Mutating an antibody against an N-acetyltransferase domain

A proline in an aspartate-rich loop marks this site on an N-acetyltransferase domain-containing protein from Microbacteriaceae. Nearby strands add aromatic and aliphatic side chains.

Target: MLSAAGDLPSGTSDWYRSAKPPHLDLVAWNDGAIEGVVTGTFGFDYRDNPSFDSLELPTGPHAFLTRIYVTPTARRRGVGLDLLEAFADEALARRCAYVAGVVDQSSRHEEREKFFTNTGFVISDDHMIGARATEIIERITQLRR

Starting antibody Fv: VH: QVQLTESGPGLVAPSQSLSITCTVSGFDDSSKRVHWVRQPPGKGLEWLVVIWKDGSTYYNSALKSRLSISKDNSKSQVFLKMNSLQTDDTAMYYCAREGEDLYWGQGTTLTVSS VL: DIELTQSPATLSVTPGDSVSLSCRASQSVQFFVHWYQQKSHESPRLLIKYLYFRASGIPSRFSGSGSGTDFTLSINSVETEDFGMYFCQQIRRRSYTFGGGTKLEIK

Modelled complex:
Amino acid sequence: MLSAAGDLPSGTSDWYRSAKPPHLDLVAWNDGAIEGVVTGTFGFDYRDNPSFDSLELPTGPHAFLTRIYVTPTARRRGVGLDLLEAFADEALARRCAYVAGVVDQSSRHEEREKFFTNTGFVISDDHMIGARATEIIERITQLRR
Amino acid sequence: QVQLTESGPGLVAPSQSLSITCTVSGFDDSSKRVHWVRQPPGKGLEWLVVIWKDGSTYYNSALKSRLSISKDNSKSQVFLKMNSLQTDDTAMYYCAREGEDLYWGQGTTLTVSS
Amino acid sequence: DIELTQSPATLSVTPGDSVSLSCRASQSVQFFVHWYQQKSHESPRLLIKYLYFRASGIPSRFSGSGSGTDFTLSINSVETEDFGMYFCQQIRRRSYTFGGGTKLEIK
């Protein structure tokens, strides 16, 4: 488990490190070095949560994307897309057709919002995000062509 | 930037009714939720009510029978009414609007006293 | 409905200390918790939204952590401007309950 603050490079120190089970951490590495992480949970239904009312969530269960982080030196090499695709694949394997999440509004939030909109997410006025797992995978496939 | 201003009567006698107006300045507010929250002197925050973009309302269950909320989108105003005031309704009353962050007004004091 | 219990009620510290403020929910709110600061004679100010994300303009010495029912606001190296009241709020349910607050005061 990661701590919520202080462990990570600047720009990610505000991200939290653990949620209620069930939890998944996926790590991307190259040549023995960690280049990124994606974390999230599966199996909850967020339709009764008012933060998601404007997204019109489908019937659960939902995957929830807690965090996606790529080290500064690994950015722009598709590591973020690899992590998100793996998370979406895991969501489908766990019968979660829809991925929900929240966008961190701290520094560099415009880049994070663009990353999510490019990969098929909609962003609500409450800064919640959502997308179908199959659409995420399709959009990533398109971005790699 | 969004700003909120509460206006109300200040002093009201017991058993009377309260009417407070929240005026929201800035971009069109009809798409955002607005809350009312009160704080008795020296005490914590008590959530009262929210009104949503579509007009849906949700009330603090302990106070629901005495509260109503409405809005006038053309004036960017949200109205709180509370009936049957008692001295323990004396508090600072705030409106708060959801946006990029949560924005609070400066509050308006209500004193319920003979 | 969901009750939030904050502890301690009062926390007396010296500037430069690091502190943790606790908020406990009567049932799971997952990560749908906000934290607020309120200085004397001021409106509340949003510090942390959705448990982890600092609101605009909030210094990095403030951070949130926790899970499900147990939540913590941490202040690393308290500054004199940090003294005041701190409230948690659940936003998981439409009742939007606040905790009772923790007063952070100078020792």

All structures and binding outcomes here are computed predictions, not measurements. Antibody residues are marked HC (heavy chain) or LC (light chain) and numbered sequentially along each chain; unmarked residues are the target's. Each candidate is made from the parent, the best design so far, and its mutations carry forward only if it becomes the new parent.

What's the verdict on LC Arg94 to Tyr? Unfavourable, with weaker predicted binding. In CDR-L3, the arginine rests against Pro50 and forms a salt bridge with Asp53. Tyrosine cannot supply that charge, but this candidate has no reliable pose, so the cause is uncertain.

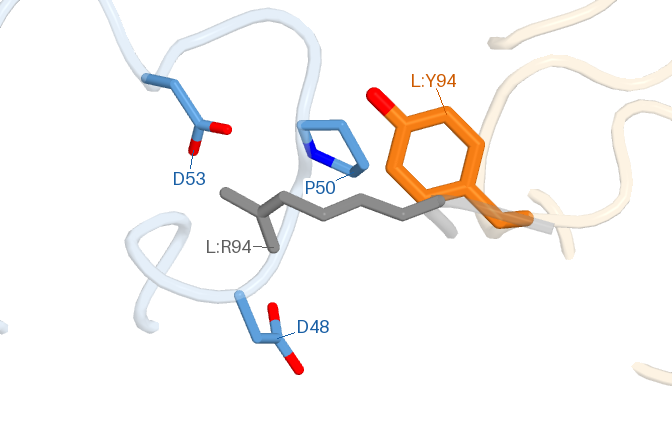
LC Arg94 to Tyr, with the old side chain gray, the new one orange, and target Asp48, Pro50 and Asp53 blue. These views use one predicted model apiece and draw its polar contacts as dashes; the description keeps to bonds found in a majority of the models.

Would HC Glu100 to Tyr make binding worse or better? Worse, by prediction. This CDR-H3 glutamate only grazes Gln105 and His127. The mutant cannot be placed with confidence, and those light contacts do not explain the decline.

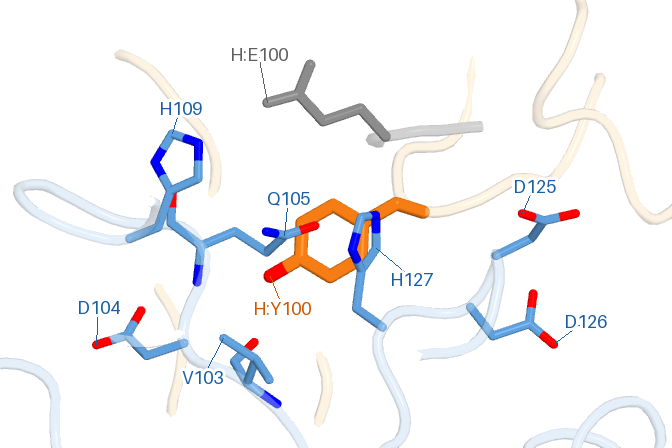
HC Glu100 to Tyr, laid onto the parent's pose, near target Gln105, Asp126 and His127.

Would skipping HC Leu102 to Tyr with LC Phe31 to Val mean missing a better binder? Yes, predicted binding is far better, and this becomes the parent. In CDR-L1, valine keeps the contact with Phe64 and adds Thr66, while HC position 102, in CDR-H3, makes no steady contact before or after. The pose shifts: HC Glu100 hydrogen-bonds to His127, and HC Lys32 trades its Asp125 salt bridge for a hydrogen bond to that residue's backbone. The smaller valine may let the antibody settle differently, but neither mutation is tested alone.

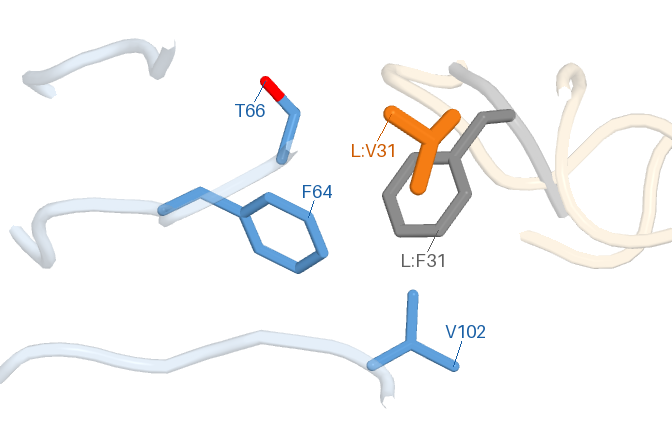
LC Phe31 to Val beside target Phe64, Thr66 and Val102.

With HC Tyr58 to Pro, LC Ser28 to Gln, LC Lys49 to Tyr and LC Arg92 to Lys, does the antibody become less sticky? Yes, it is modelled as less sticky. The framework tyrosine gains a hydrogen bond to the Gln105 backbone, and the glutamine preserves contact with Phe44. However, the proline loses a glancing contact with Asp53, and LC Lys92 keeps the Asp48 salt bridge without arginine's bond to the Asp45 backbone. The pose shifts and the HC bonds to Asp125 and His127 disappear, so losses may outweigh gains.

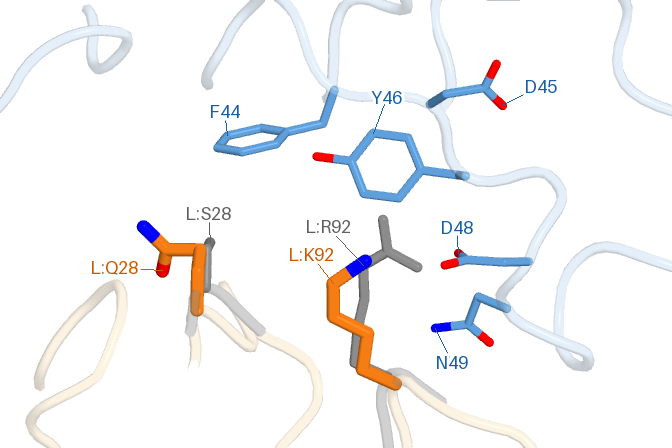
LC Arg92 to Lys and LC Ser28 to Gln near target Phe44, Asp45 and Asp48.

True or false: HC Trp52 to Leu would outperform the parent. True, it is predicted to bind better and becomes the parent. In CDR-H2, tryptophan lies against Pro50, whereas leucine merely brushes Asp53. Although some contacts elsewhere fade, HC Arg33 gains a hydrogen bond to the Pro50 backbone and a salt bridge with Asp53. Removing bulk probably gives that arginine better access to the acidic loop.

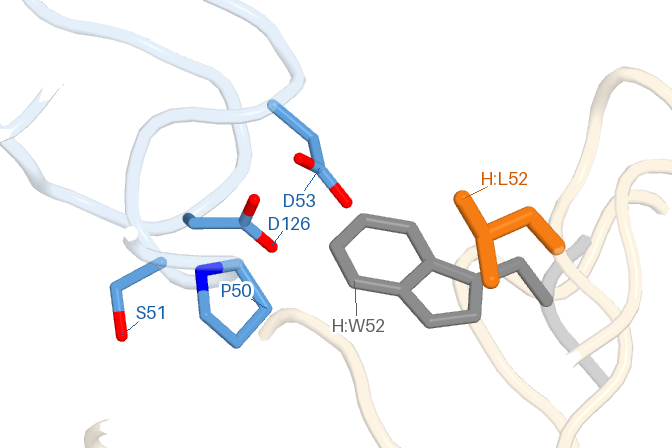
HC Trp52 to Leu beside target Pro50, Asp53 and Asp126.

Do LC Tyr50 to Ile and LC Tyr52 to Asp make a weaker binder? Yes, computed binding is weaker. In CDR-L2, isoleucine retains Met128 but loses Val102. Aspartate gives up packing against Thr66 and puts a negative charge near Asp104. Both reduced packing and repulsion may contribute.

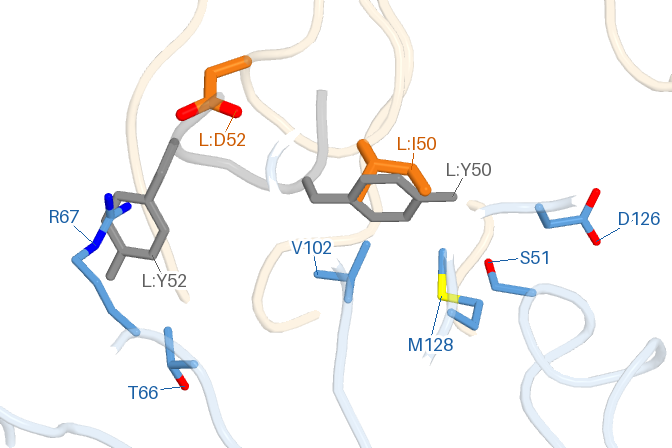
LC Tyr50 to Ile and LC Tyr52 to Asp near target Thr66, Val102 and Met128.

What's the verdict on combining HC Gly99 to Asn, HC Glu100 to Tyr, LC Arg93 to Lys and LC Arg94 to Tyr? Favourable: predicted binding improves, making this the parent. HC Tyr100 spreads across Gln105, Asp126 and His127, where glutamate packed only against His127, and HC Asn99 skims Asp125 and Asp126. LC Lys93 preserves the Asp48 salt bridge. LC Tyr94 stays against Pro50 and hydrogen-bonds to Asp53, while HC Lys32 gains salt bridges with Asp53 and Asp126. Each tyrosine was unfavourable alone in the starting design, so their effects appear to depend on the surrounding residues.

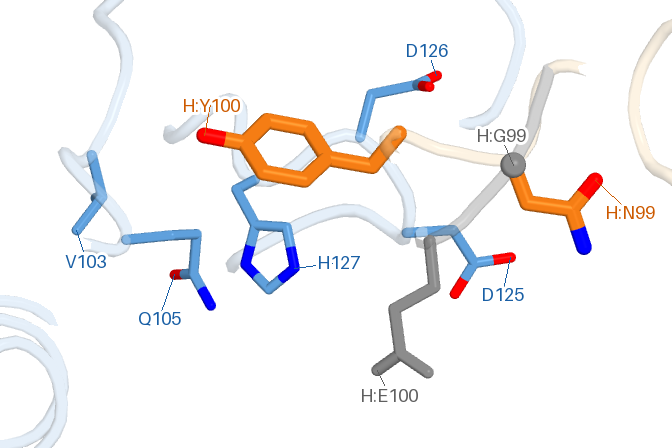
HC Glu100 to Tyr and HC Gly99 to Asn near target Gln105, Asp126 and His127, with the old binder laid onto the new pose.

Would LC Ile91 to Val with LC Arg92 to Asn make binding worse or better? Neither, by prediction, so the parent stays. Valine, like isoleucine, only grazes Asn49, Pro50 and Ser51. Asparagine gives up the bonds to Asp45 and Asp48 but hydrogen-bonds to Asn49, and LC Tyr50 gains packing against Ser51, which may compensate.

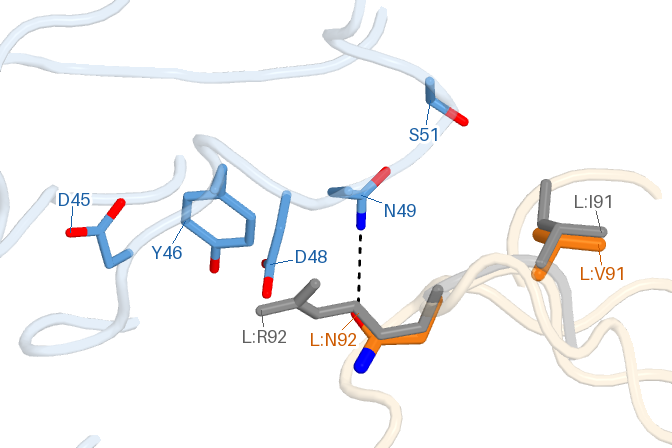
LC Arg92 to Asn and LC Ile91 to Val near target Asp48, Asn49 and Ser51.

Would dropping LC Tyr52 to Phe from the panel mean missing a better binder? No, it is expected to bind about the same. Either ring lies against Thr66, suggesting that the hydroxyl adds little here.

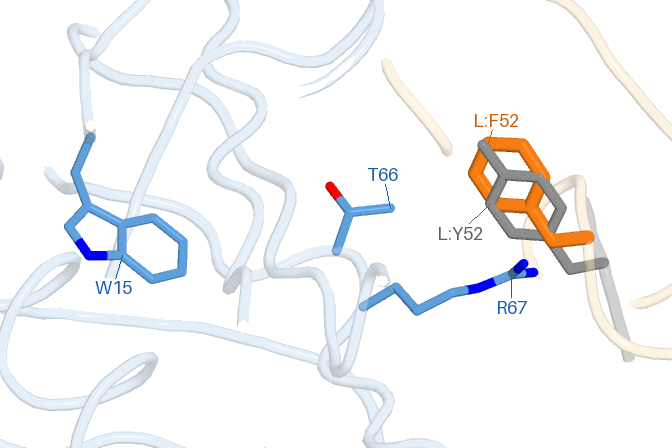
LC Tyr52 to Phe beside target Trp15, Thr66 and Arg67.

With HC Arg33 to His, LC Tyr52 to Thr, LC Ile91 to Val and LC Arg92 to Lys, is the antibody less sticky? Yes, far less in the prediction. In CDR-H1, histidine offers a hydrogen bond to Asp53 where arginine bridged Asp53 and Asp126 and bonded to the Pro50 backbone. LC Lys92 loses the hold on Asp45 and Asp48 as the pose shifts. New hydrogen bonds, from threonine to the Thr66 backbone and from valine's backbone to Ser51, seem poor substitutes for those charge pairs.

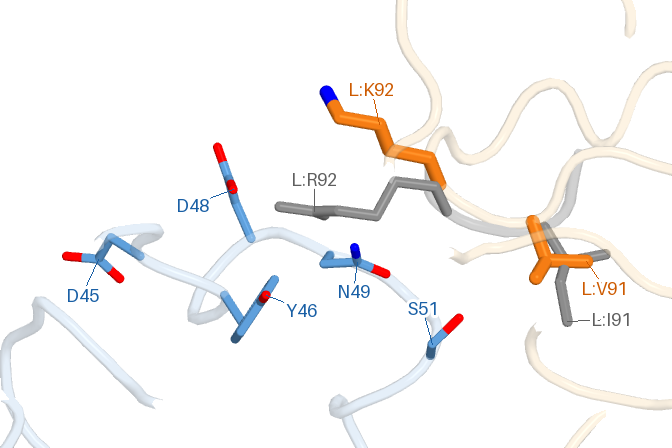
LC Arg92 to Lys and LC Ile91 to Val near target Asp45, Asp48 and Ser51.

True or false: LC Tyr52 to Asp with LC Tyr94 to Ala would outperform the parent. False, it is predicted to underperform. In a shifted pose, aspartate exchanges Thr66 packing for a salt bridge with Arg67. Alanine holds neither Pro50 nor Asp53, and HC Lys32 loses its salt bridges. The new charge pair apparently cannot cover these losses.

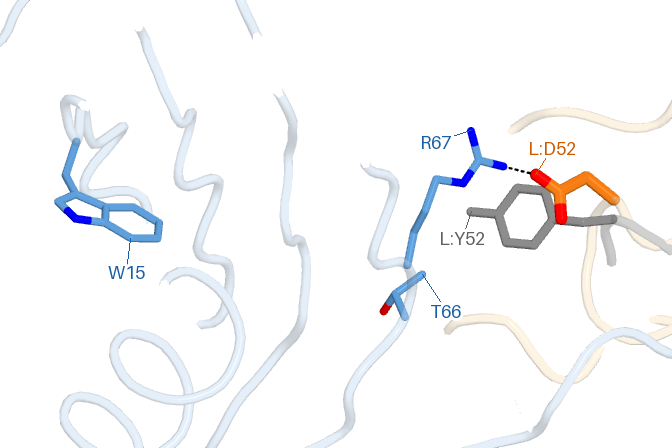
LC Tyr52 to Asp beside target Trp15, Thr66 and Arg67.

Do LC Phe32 to Trp and LC Tyr52 to Met make a weaker binder? Yes, modelled binding is far weaker. The CDR-L1 phenylalanine nestles among target Tyr46, Asn49, Ser51, Phe52 and Phe64, of which tryptophan keeps only Tyr46 and Asn49. Methionine retains Thr66 and adds His23. The pose shifts, perhaps because the larger ring fits poorly, though the two mutations cannot be separated.

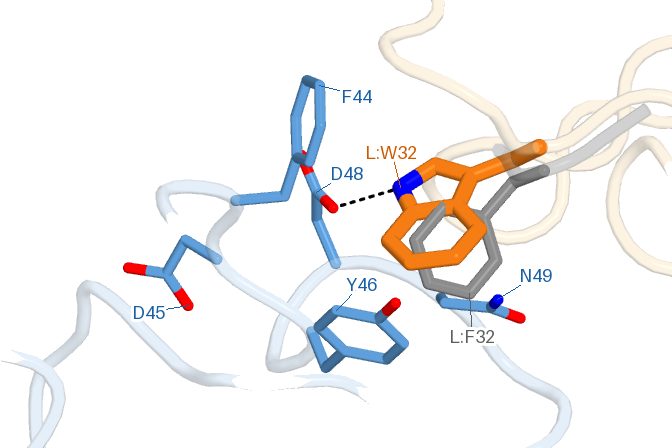
LC Phe32 to Trp near target Tyr46 and Asn49, with the old binder laid onto the new pose.

Would HC Tyr100 to Glu, LC Phe53 to Tyr, LC Arg92 to His and LC Tyr96 to Pro together make binding worse or better? Worse, as computed. In CDR-L2, LC Tyr53 keeps Val102 and Asp104 and adds a hydrogen bond to the Thr66 backbone. But glutamate retains only His127, histidine loses the bonds to Asp45 and Asp48, and the CDR-L3 proline leaves Pro50. LC Tyr94 also loses its bond to Asp53, so the cost may be spread widely.

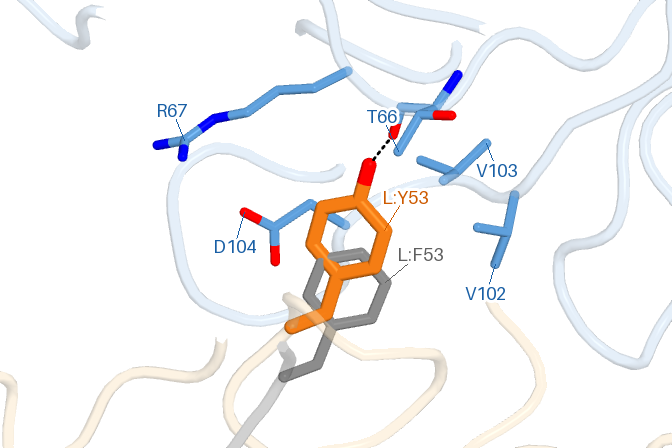
LC Phe53 to Tyr beside target Thr66, Val102 and Asp104.

Would skipping the candidate with HC Arg33 to Pro, HC Tyr100 to Phe, LC Phe53 to Ser and LC Tyr94 to Phe mean missing a better binder? No, predicted binding falls steeply. Proline cannot form the arginine's salt bridges, serine lacks the ring that covered Val102, and both phenylalanines lack a hydroxyl. With no dependable pose, these remain only possible causes.

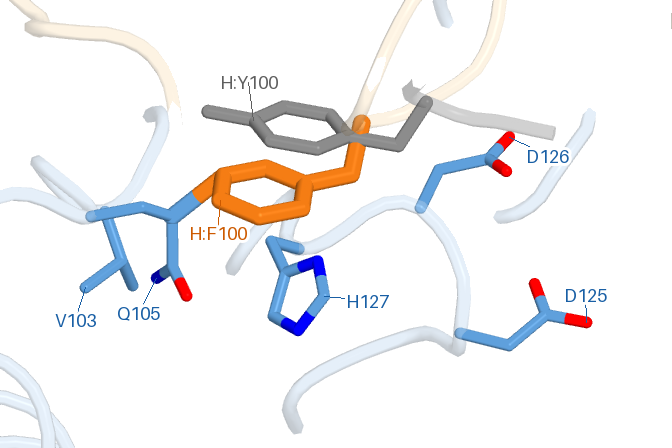
HC Tyr100 to Phe near target Gln105, Asp126 and His127.

With LC Tyr94 to Phe alone, does the antibody become less sticky? Yes, it is predicted to be less sticky. The ring still meets Pro50, but the hydrogen bond to Asp53 goes, as do the HC Lys32 salt bridges with Asp53 and Asp126. This hydroxyl seems to help organize a wider polar network.

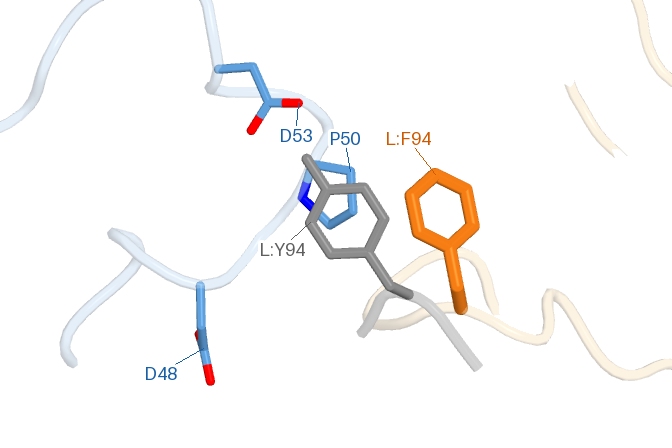
LC Tyr94 to Phe beside target Asp48, Pro50 and Asp53.

The best design overall is the seventh candidate, with a confidently modelled interface and far better predicted binding than the start. It carries HC Leu52, HC Asn99, HC Tyr100, HC Tyr102, LC Val31, LC Lys93 and LC Tyr94.

Final sequence: VH: QVQLTESGPGLVAPSQSLSITCTVSGFDDSSKRVHWVRQPPGKGLEWLVVILKDGSTYYNSALKSRLSISKDNSKSQVFLKMNSLQTDDTAMYYCARENYDYYWGQGTTLTVSS VL: DIELTQSPATLSVTPGDSVSLSCRASQSVQVFVHWYQQKSHESPRLLIKYLYFRASGIPSRFSGSGSGTDFTLSINSVETEDFGMYFCQQIRKYSYTFGGGTKLEIK

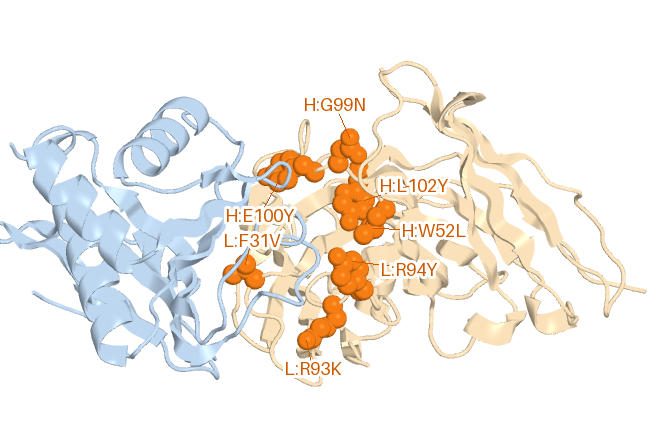
The final complex, with the target pale blue, the antibody pale orange and side chains that differ from the start as orange spheres.

The predictions favor positive charges facing this target's aspartates: HC Lys32 and HC Arg33 at Asp53 and Asp126, and LC Arg92 and LC Lys93 at Asp48, although LC Asn92 is tolerated alongside LC Val91. They prefer leucine to tryptophan at HC position 52, probably to give HC Arg33 room.

They also favor well-fitted rings: LC Phe32 among the target's aromatics with the small LC Val31 beside it, LC Tyr50 and LC Phe53 over Val102, tyrosine or phenylalanine at LC position 52 against Thr66, and LC Tyr96 against Pro50. In the final setting, HC Tyr100 covers Gln105, Asp126 and His127, and LC Tyr94 needs its hydroxyl for Asp53. On the less certain evidence of combined mutations, the predictions argue against replacing HC Arg33, enlarging LC Phe32, or putting aspartate at LC position 52.